The target, a bacterial GIY-YIG domain-containing protein, has the sequence: MFFVHVLKSDKDNRTYVGYTNNLQNRLEKHNSGQVKSTKHRRPLILIFYEEFNTSAEARKRELYWKNGGGRRKLRGMLYNQVQGD

The starting binder, an antibody Fv, has the sequence: VH: EVQLLESGGGLVQPGGSLRLSCAASGFTFSNYNMSWVRQAPGKGLEWVSSIDVIGGNTYYADSVKGRFTISRDNSKNTLYLQMNSLRAEDTAVYYCARQGLYEGPNFHALDVWGQGTTVTVSS VL: QAVLTQPASLSASPGASASLTCTLRSGINVAYYFIYWYQQKPGSPPQYLLRYYSDSSKQQGSGVPSRFSGSKDASANAGILLISGLQSEDEADYYCMILYALLMVFGGGTKLTVL

Binder residues carry the prefix H: (heavy chain) or L: (light chain), target residues carry none, and numbering is sequential along each chain. All structures and outcomes are computed predictions, not measurements.

The site centres on a largely hydrophobic target strand, Leu44 to Glu50, and its neighbouring helices. CDR-H3 lies across Ile45 and Ile47 and reaches Met77, Leu78 and Gln81, while CDR-H2 meets Phe48, Tyr49 and Trp65. The light chain covers Asp10, Pro43, part of the strand and the helix from Leu23 to Ser32. Each variant is compared with the baseline, the best design so far.

## Variant 1: H:Ile54

Assuming the binder acquires H:p.Ile54Leu, the complex is predicted to be less stable. In CDR-H2, isoleucine rests against Phe48, Trp65 and Met77, whereas leucine only grazes Lys73. Because the two are isomers, this hydrophobic patch probably selects for shape, favouring a branch close to the backbone.

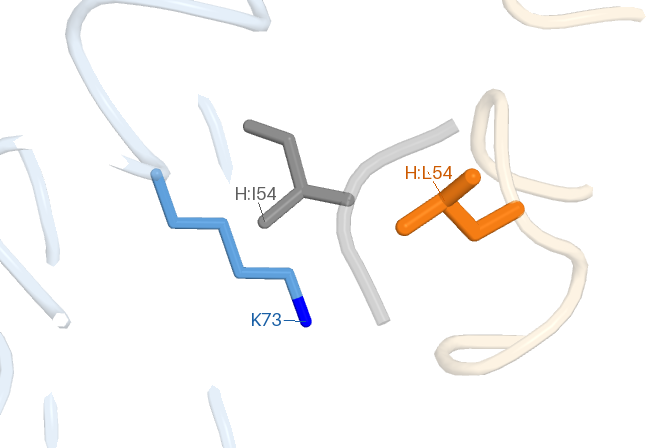
H:p.Ile54Leu near Lys73, with the old binder laid onto the new pose, the old side chain gray, the new one orange and target residues blue. Dashes in these pictures mark polar contacts in a single prediction; only those that persist from model to model count as bonds in the text.

## Variant 2: L:Ser57

L:p.Ser57Tyr enters the series as a large predicted regression from the baseline. The CDR-L2 serine hydrogen-bonds to Asp10. Tyrosine may be too bulky for that space, although the variant yields no reliable pose in which to check this.

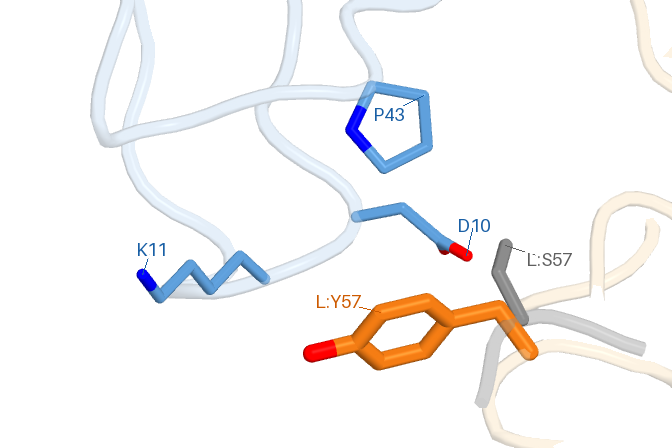
L:p.Ser57Tyr laid onto the earlier pose, beside Asp10, Lys11 and Pro43.

## Variant 3: H:Tyr102

The prediction for H:p.Tyr102Val is affinity-enhancing, and this variant becomes the baseline. Valine keeps this CDR-H3 position's backbone hydrogen bonds to Lys8 and Gln81 and its contacts with Ile47 and Leu78, but gives up packing against Met77 and Gln81. A compact side chain may fit more easily, though the contacts alone do not explain the gain.

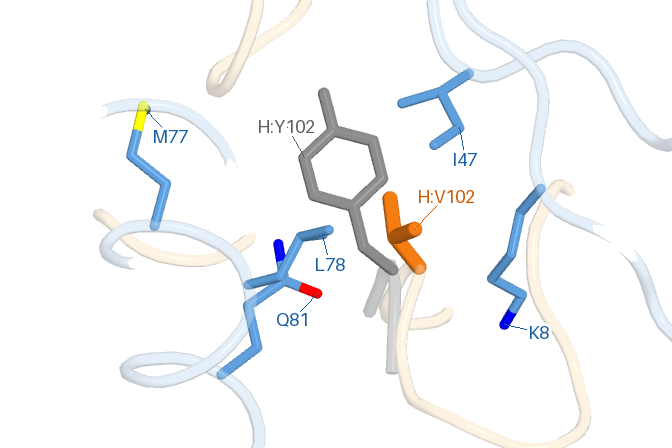
H:p.Tyr102Val among Lys8, Ile47, Met77, Leu78 and Gln81.

## Variant 4: H:Ile54 and H:His108

Next to the baseline, the H:p.Ile54Val/H:p.His108Leu variant is predicted to bind worse. Valine retains Phe48 and Met77 and exchanges Leu78 for Trp65. In CDR-H3, leucine still touches Ile45 but cannot reproduce the histidine's hydrogen bond to the Leu46 backbone. That loss is a plausible cause, although neither substitution is tested alone.

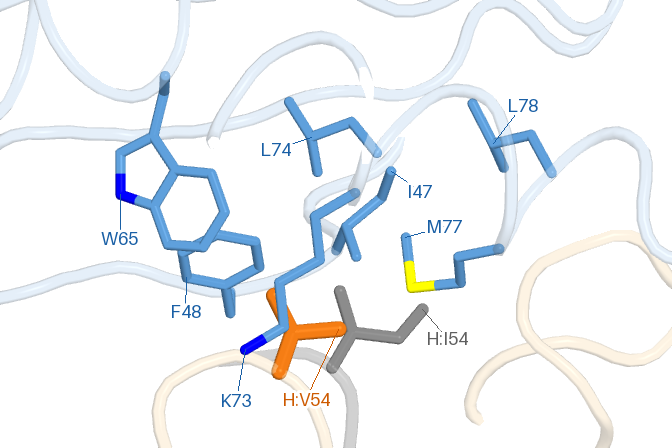
H:p.Ile54Val with Phe48, Trp65, Met77, Leu78 and their neighbours.

## Variant 5: L:Leu102

With L:p.Leu102Trp, the complex is expected to be far less stable. The CDR-L3 leucine fits against Leu46, Phe48 and Tyr49; tryptophan keeps only Tyr49 and reaches Leu23 instead. H:Phe107 also loses Ile45 and L:Ala101 loses Leu23, suggesting that the large ring disturbs the surrounding packing.

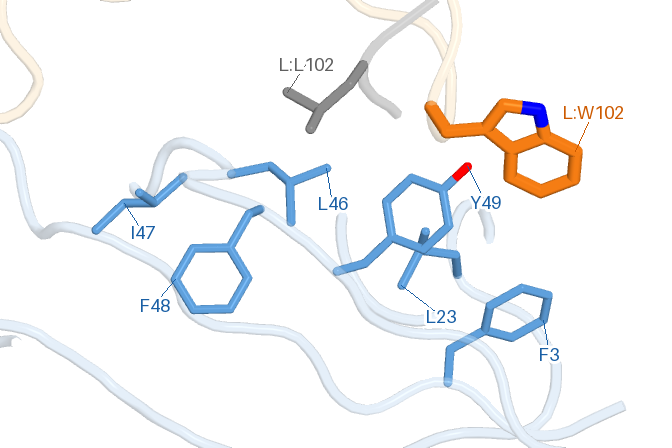
L:p.Leu102Trp with Leu23 and the strand from Leu46 to Tyr49.

## Variant 6: L:Tyr36

L:p.Tyr36Phe registers essentially no predicted change from the baseline and is not retained. The CDR-L1 tyrosine only brushes Ile45, and phenylalanine makes no persistent target contact, so the hydroxyl appears dispensable.

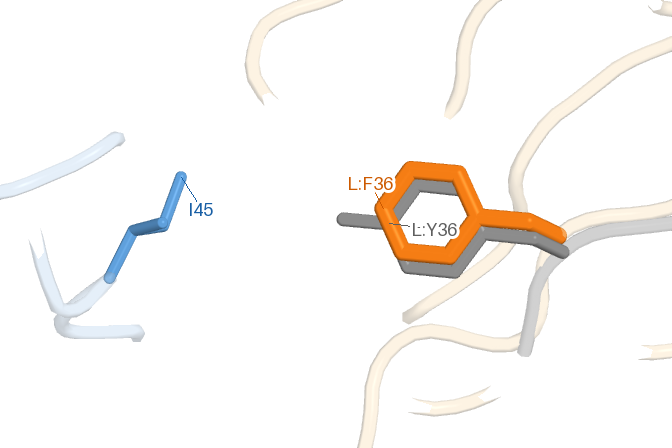
L:p.Tyr36Phe beside Ile45.

## Variant 7: H:His108 and L:Tyr33

H:p.His108Tyr/L:p.Tyr33Asn is modelled as affinity-reducing. The new tyrosine keeps the hydrogen bond to the Leu46 backbone and adds one to that of Ile47, but H:Phe107 loses its Ile47 contact. In CDR-L1, the shorter asparagine forfeits hydrogen bonds to Gln24 and Glu28. Either substitution could be responsible.

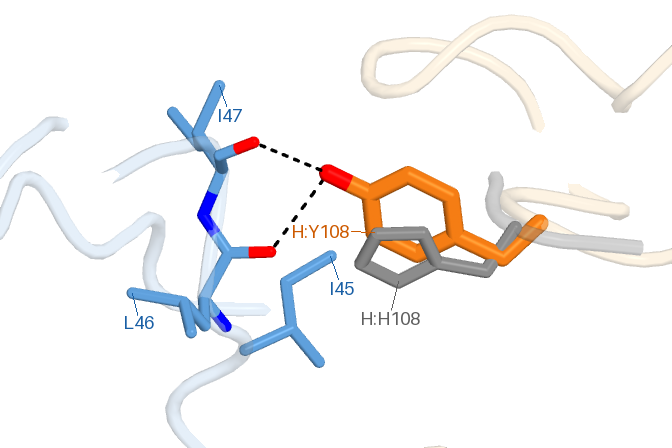
H:p.His108Tyr against Ile45, Leu46 and Ile47.

## Variant 8: H:Val102

Compared with the baseline, the H:p.Val102Thr variant is expected to bind worse. Threonine preserves valine's contacts and adds a hydrogen bond to Gln81. Placing a hydroxyl beside Ile47 and Leu78 probably costs more in lost hydration than the new bond repays.

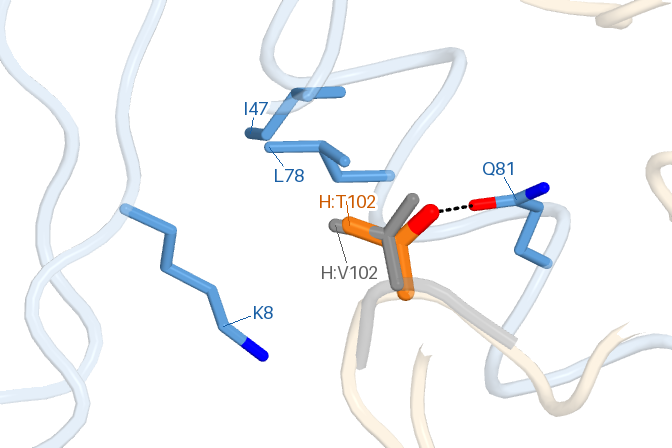
H:p.Val102Thr among Lys8, Ile47, Leu78 and Gln81.

## Variant 9: H:His108

If the binder takes on H:p.His108Ser, the modelled complex is much less stable. Serine scarcely reaches Ile45 and loses the hydrogen bond to the Leu46 backbone, while H:Phe107, L:Ala101 and L:Leu102 all shed packing contacts. Histidine seems to supply both bulk and a polar group that reaches the strand.

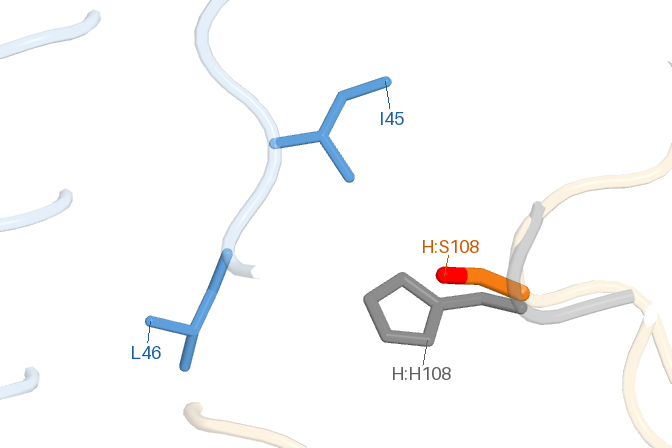
H:p.His108Ser beside Ile45 and Leu46.

## Variant 10: H:Asn31

H:p.Asn31Ser enters at about the same predicted affinity as the baseline, which stays in place. The CDR-H1 asparagine hydrogen-bonds with Asn80 and Gln81, both of which serine merely skims. These peripheral bonds may be worth little, or a new backbone bond from H:Gly104 to Lys8 may compensate.

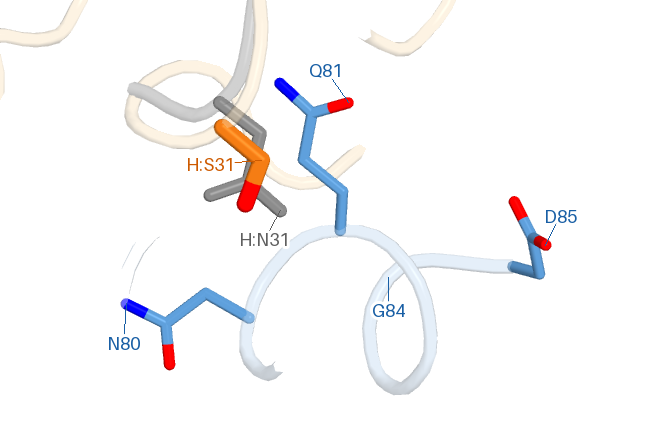
H:p.Asn31Ser near Asn80, Gln81, Gly84 and Asp85.

## Variant 11: L:Phe34 and L:Tyr53

The prediction for L:p.Phe34Leu/L:p.Tyr53Ser is strongly affinity-reducing. In the baseline, L:Phe34 of CDR-L1 covers Asp10, Pro43 and Ile45, and L:Tyr53 of CDR-L2 also leans on Pro43. Aromatic rings pair well with proline, so removing both may leave this loop unsupported. The variant cannot be placed reliably, and the two effects cannot be separated.

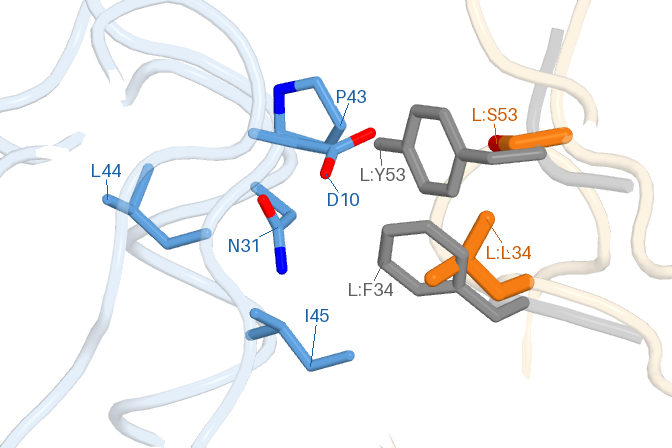
L:p.Phe34Leu/L:p.Tyr53Ser laid onto the earlier pose, with Asp10, Asn31, Pro43, Leu44 and Ile45.

## Variant 12: L:Tyr53

Next to the baseline, the L:p.Tyr53Leu variant is predicted to bind far worse. Leucine still meets Pro43, but L:Phe34 loses Asp10, L:Ser57 loses Pro43 and L:Leu102 loses Phe48. The penalty may therefore come from a shift in how the light chain sits.

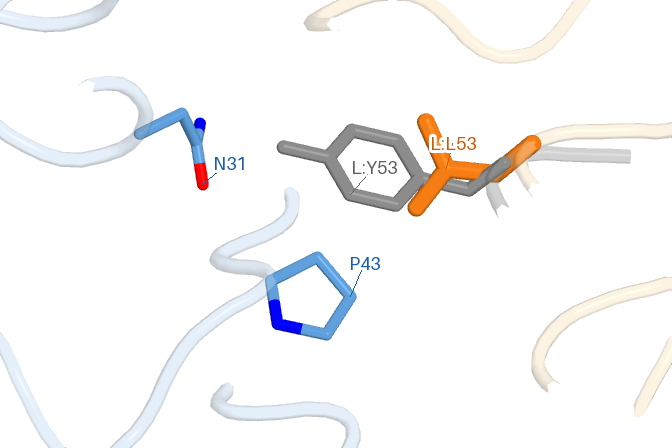
L:p.Tyr53Leu beside Asn31 and Pro43.

## Variant 13: H:Phe107

Assuming the binder acquires H:p.Phe107Asp, the complex is expected to be far less stable. This CDR-H3 phenylalanine lies over Ile45 and Ile47. No dependable pose emerges with aspartate, which presumably removes the hydrophobic cover and brings a charge to a nonpolar surface.

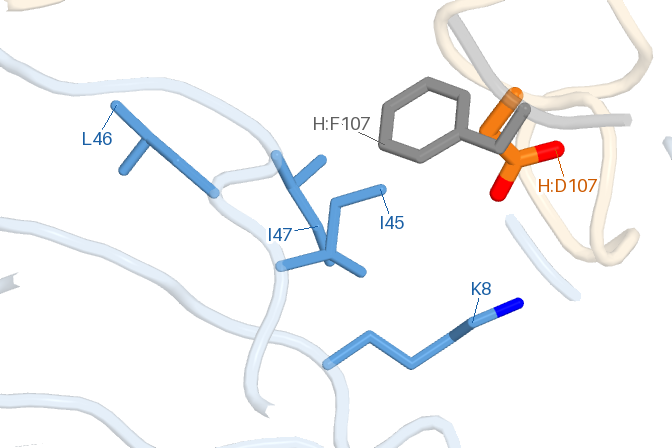
H:p.Phe107Asp laid onto the earlier pose, with Lys8, Ile45, Leu46 and Ile47.

## Variant 14: H:Gly55 and L:Ala101

H:p.Gly55Leu/L:p.Ala101Val registers as a predicted improvement, and both substitutions pass into the baseline. Where the CDR-H2 glycine hardly reaches the target, leucine packs against Phe48, Glu50 and Trp65. In CDR-L3, valine keeps alanine's Leu23 contact and backbone bond to Gln24, and adds packing against Gln24 and Tyr49. Both appear to fill unused space, but their separate contributions are unknown.

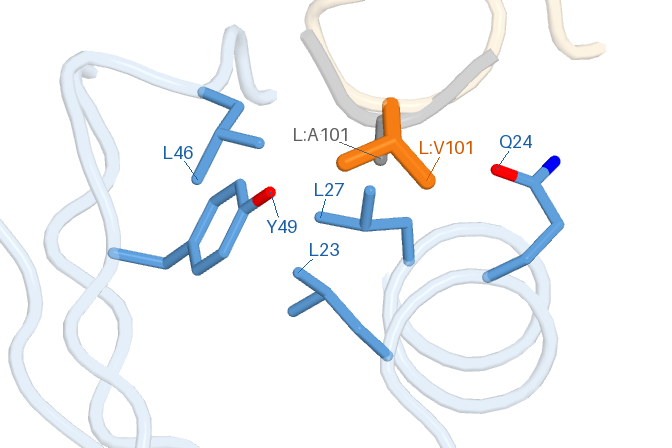
L:p.Ala101Val among Leu23, Gln24, Leu27, Leu46 and Tyr49.

## Variant 15: L:Tyr53

L:p.Tyr53Asn is modelled as roughly affinity-neutral and is not carried forward. Asparagine maintains the Pro43 contact, although L:Val101 loses its backbone bond to Gln24. A ring is thus not essential here on this baseline. The contrast with leucine could reflect polarity or the intervening substitutions; the contacts do not settle it.

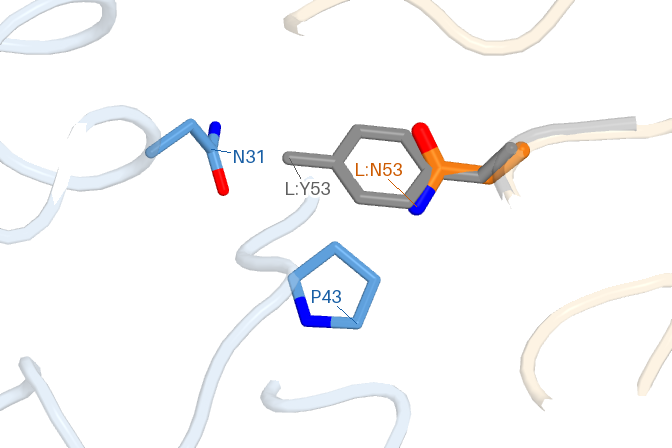
L:p.Tyr53Asn beside Asn31 and Pro43.

## Variant 16: L:Tyr33

Set against the baseline, the L:p.Tyr33His variant is expected to bind about equally well, and tyrosine stays. Histidine gives up the hydrogen bonds to Gln24 and Glu28, while L:Leu102 regains Phe48, a contact lost in variant 14. Either those bonds contribute little or the recovered packing offsets them.

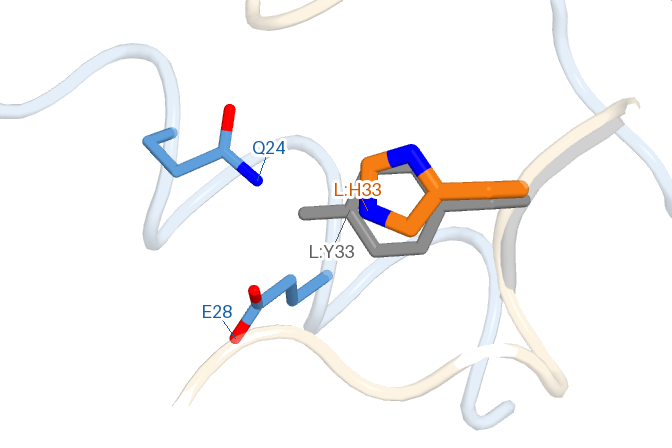
L:p.Tyr33His near Gln24 and Glu28.

## Variant 17: H:Asn31 and L:Phe34

With H:p.Asn31Glu/L:p.Phe34Thr, the predicted complex is less stable. Glutamate loses asparagine's backbone bond to Gln81, threonine holds none of phenylalanine's contacts with Asp10, Pro43 and Ile45, and H:Phe107 also parts from Ile45. The earlier tolerance of serine at H:Asn31 points toward the lost ring, but a penalty from the new charge cannot be excluded.

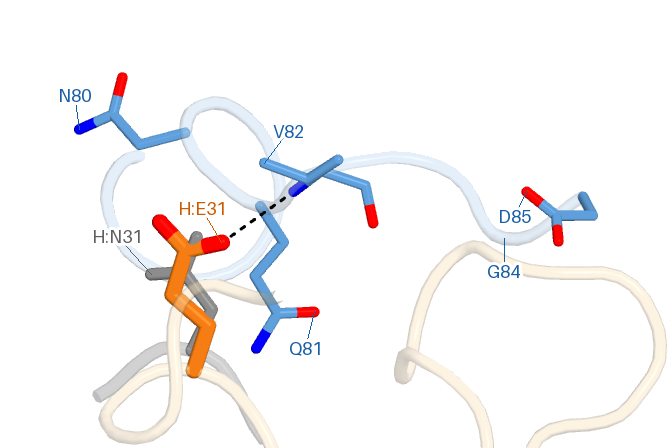
H:p.Asn31Glu near Asn80, Gln81, Val82, Gly84 and Asp85.

## Variant 18: H:Glu103

H:p.Glu103Phe enters as a predicted improvement and becomes the baseline. The CDR-H3 glutamate lies against Gln81 and Val82, with a backbone bond to Asn13. Phenylalanine keeps that bond, adds another to Gln81, and settles among Lys8, Asn13, Thr15, Ile47, Met77, Leu78 and Gln81. The ring probably buries a partly hydrophobic pocket poorly suited to a carboxylate. H:Ile54 also gains contacts with Ile47, Trp65 and Lys73.

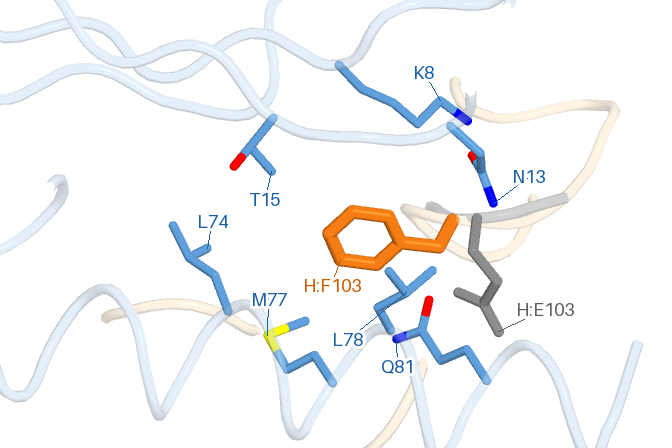
H:p.Glu103Phe among Lys8, Asn13, Thr15, Leu74, Met77, Leu78 and Gln81.

## The resulting design and the target's preferences

The best design overall carries H:p.Gly55Leu/H:p.Tyr102Val/H:p.Glu103Phe/L:p.Ala101Val and is predicted to bind far better than the start, through a confidently modelled interface.

Its sequence is: VH: EVQLLESGGGLVQPGGSLRLSCAASGFTFSNYNMSWVRQAPGKGLEWVSSIDVILGNTYYADSVKGRFTISRDNSKNTLYLQMNSLRAEDTAVYYCARQGLVFGPNFHALDVWGQGTTVTVSS VL: QAVLTQPASLSASPGASASLTCTLRSGINVAYYFIYWYQQKPGSPPQYLLRYYSDSSKQQGSGVPSRFSGSKDASANAGILLISGLQSEDEADYYCMILYVLLMVFGGGTKLTVL

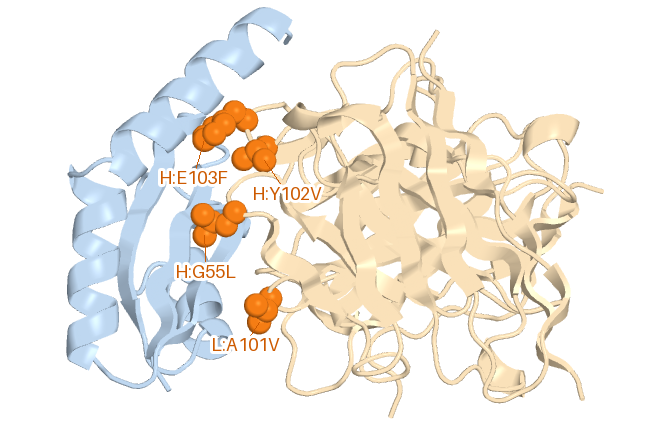
The whole final complex, with the target pale blue, the binder pale orange and side chains that differ from the start as orange spheres.

The predictions favour close hydrophobic coverage of the central strand and adjoining helices, anchored by hydrogen bonds involving the backbone. In CDR-H3, this means compact, nonpolar H:Val102, aromatic H:Phe103 in the pocket by Met77 and Leu78, H:Phe107 over Ile45 and Ile47, and H:His108 bonded to the Leu46 backbone. In CDR-H2, they favour β-branched H:Ile54 against Phe48, Trp65 and Met77. H:Leu55 and L:Val101, supported only as a pair, extend the packing with medium-sized aliphatic side chains.

On the light chain, the predictions prefer L:Leu102 on the strand, small, polar L:Ser57 beside Asp10, and probably aromatic L:Phe34 over Pro43 and Ile45. There is more latitude at H:Asn31, L:Tyr33 and L:Tyr36, each of which accepts a conservative replacement. L:Tyr53 calls for caution, tolerating asparagine on one baseline but not leucine on another.

The changes the predictions disfavour are large rings in place of L:Ser57 or L:Leu102, polar or charged groups in place of H:Val102 or H:Phe107, and a shortened side chain at H:His108. At this site, an extra hydrogen bond appears to be a less dependable guide than a side chain whose shape and polarity match the surface it covers.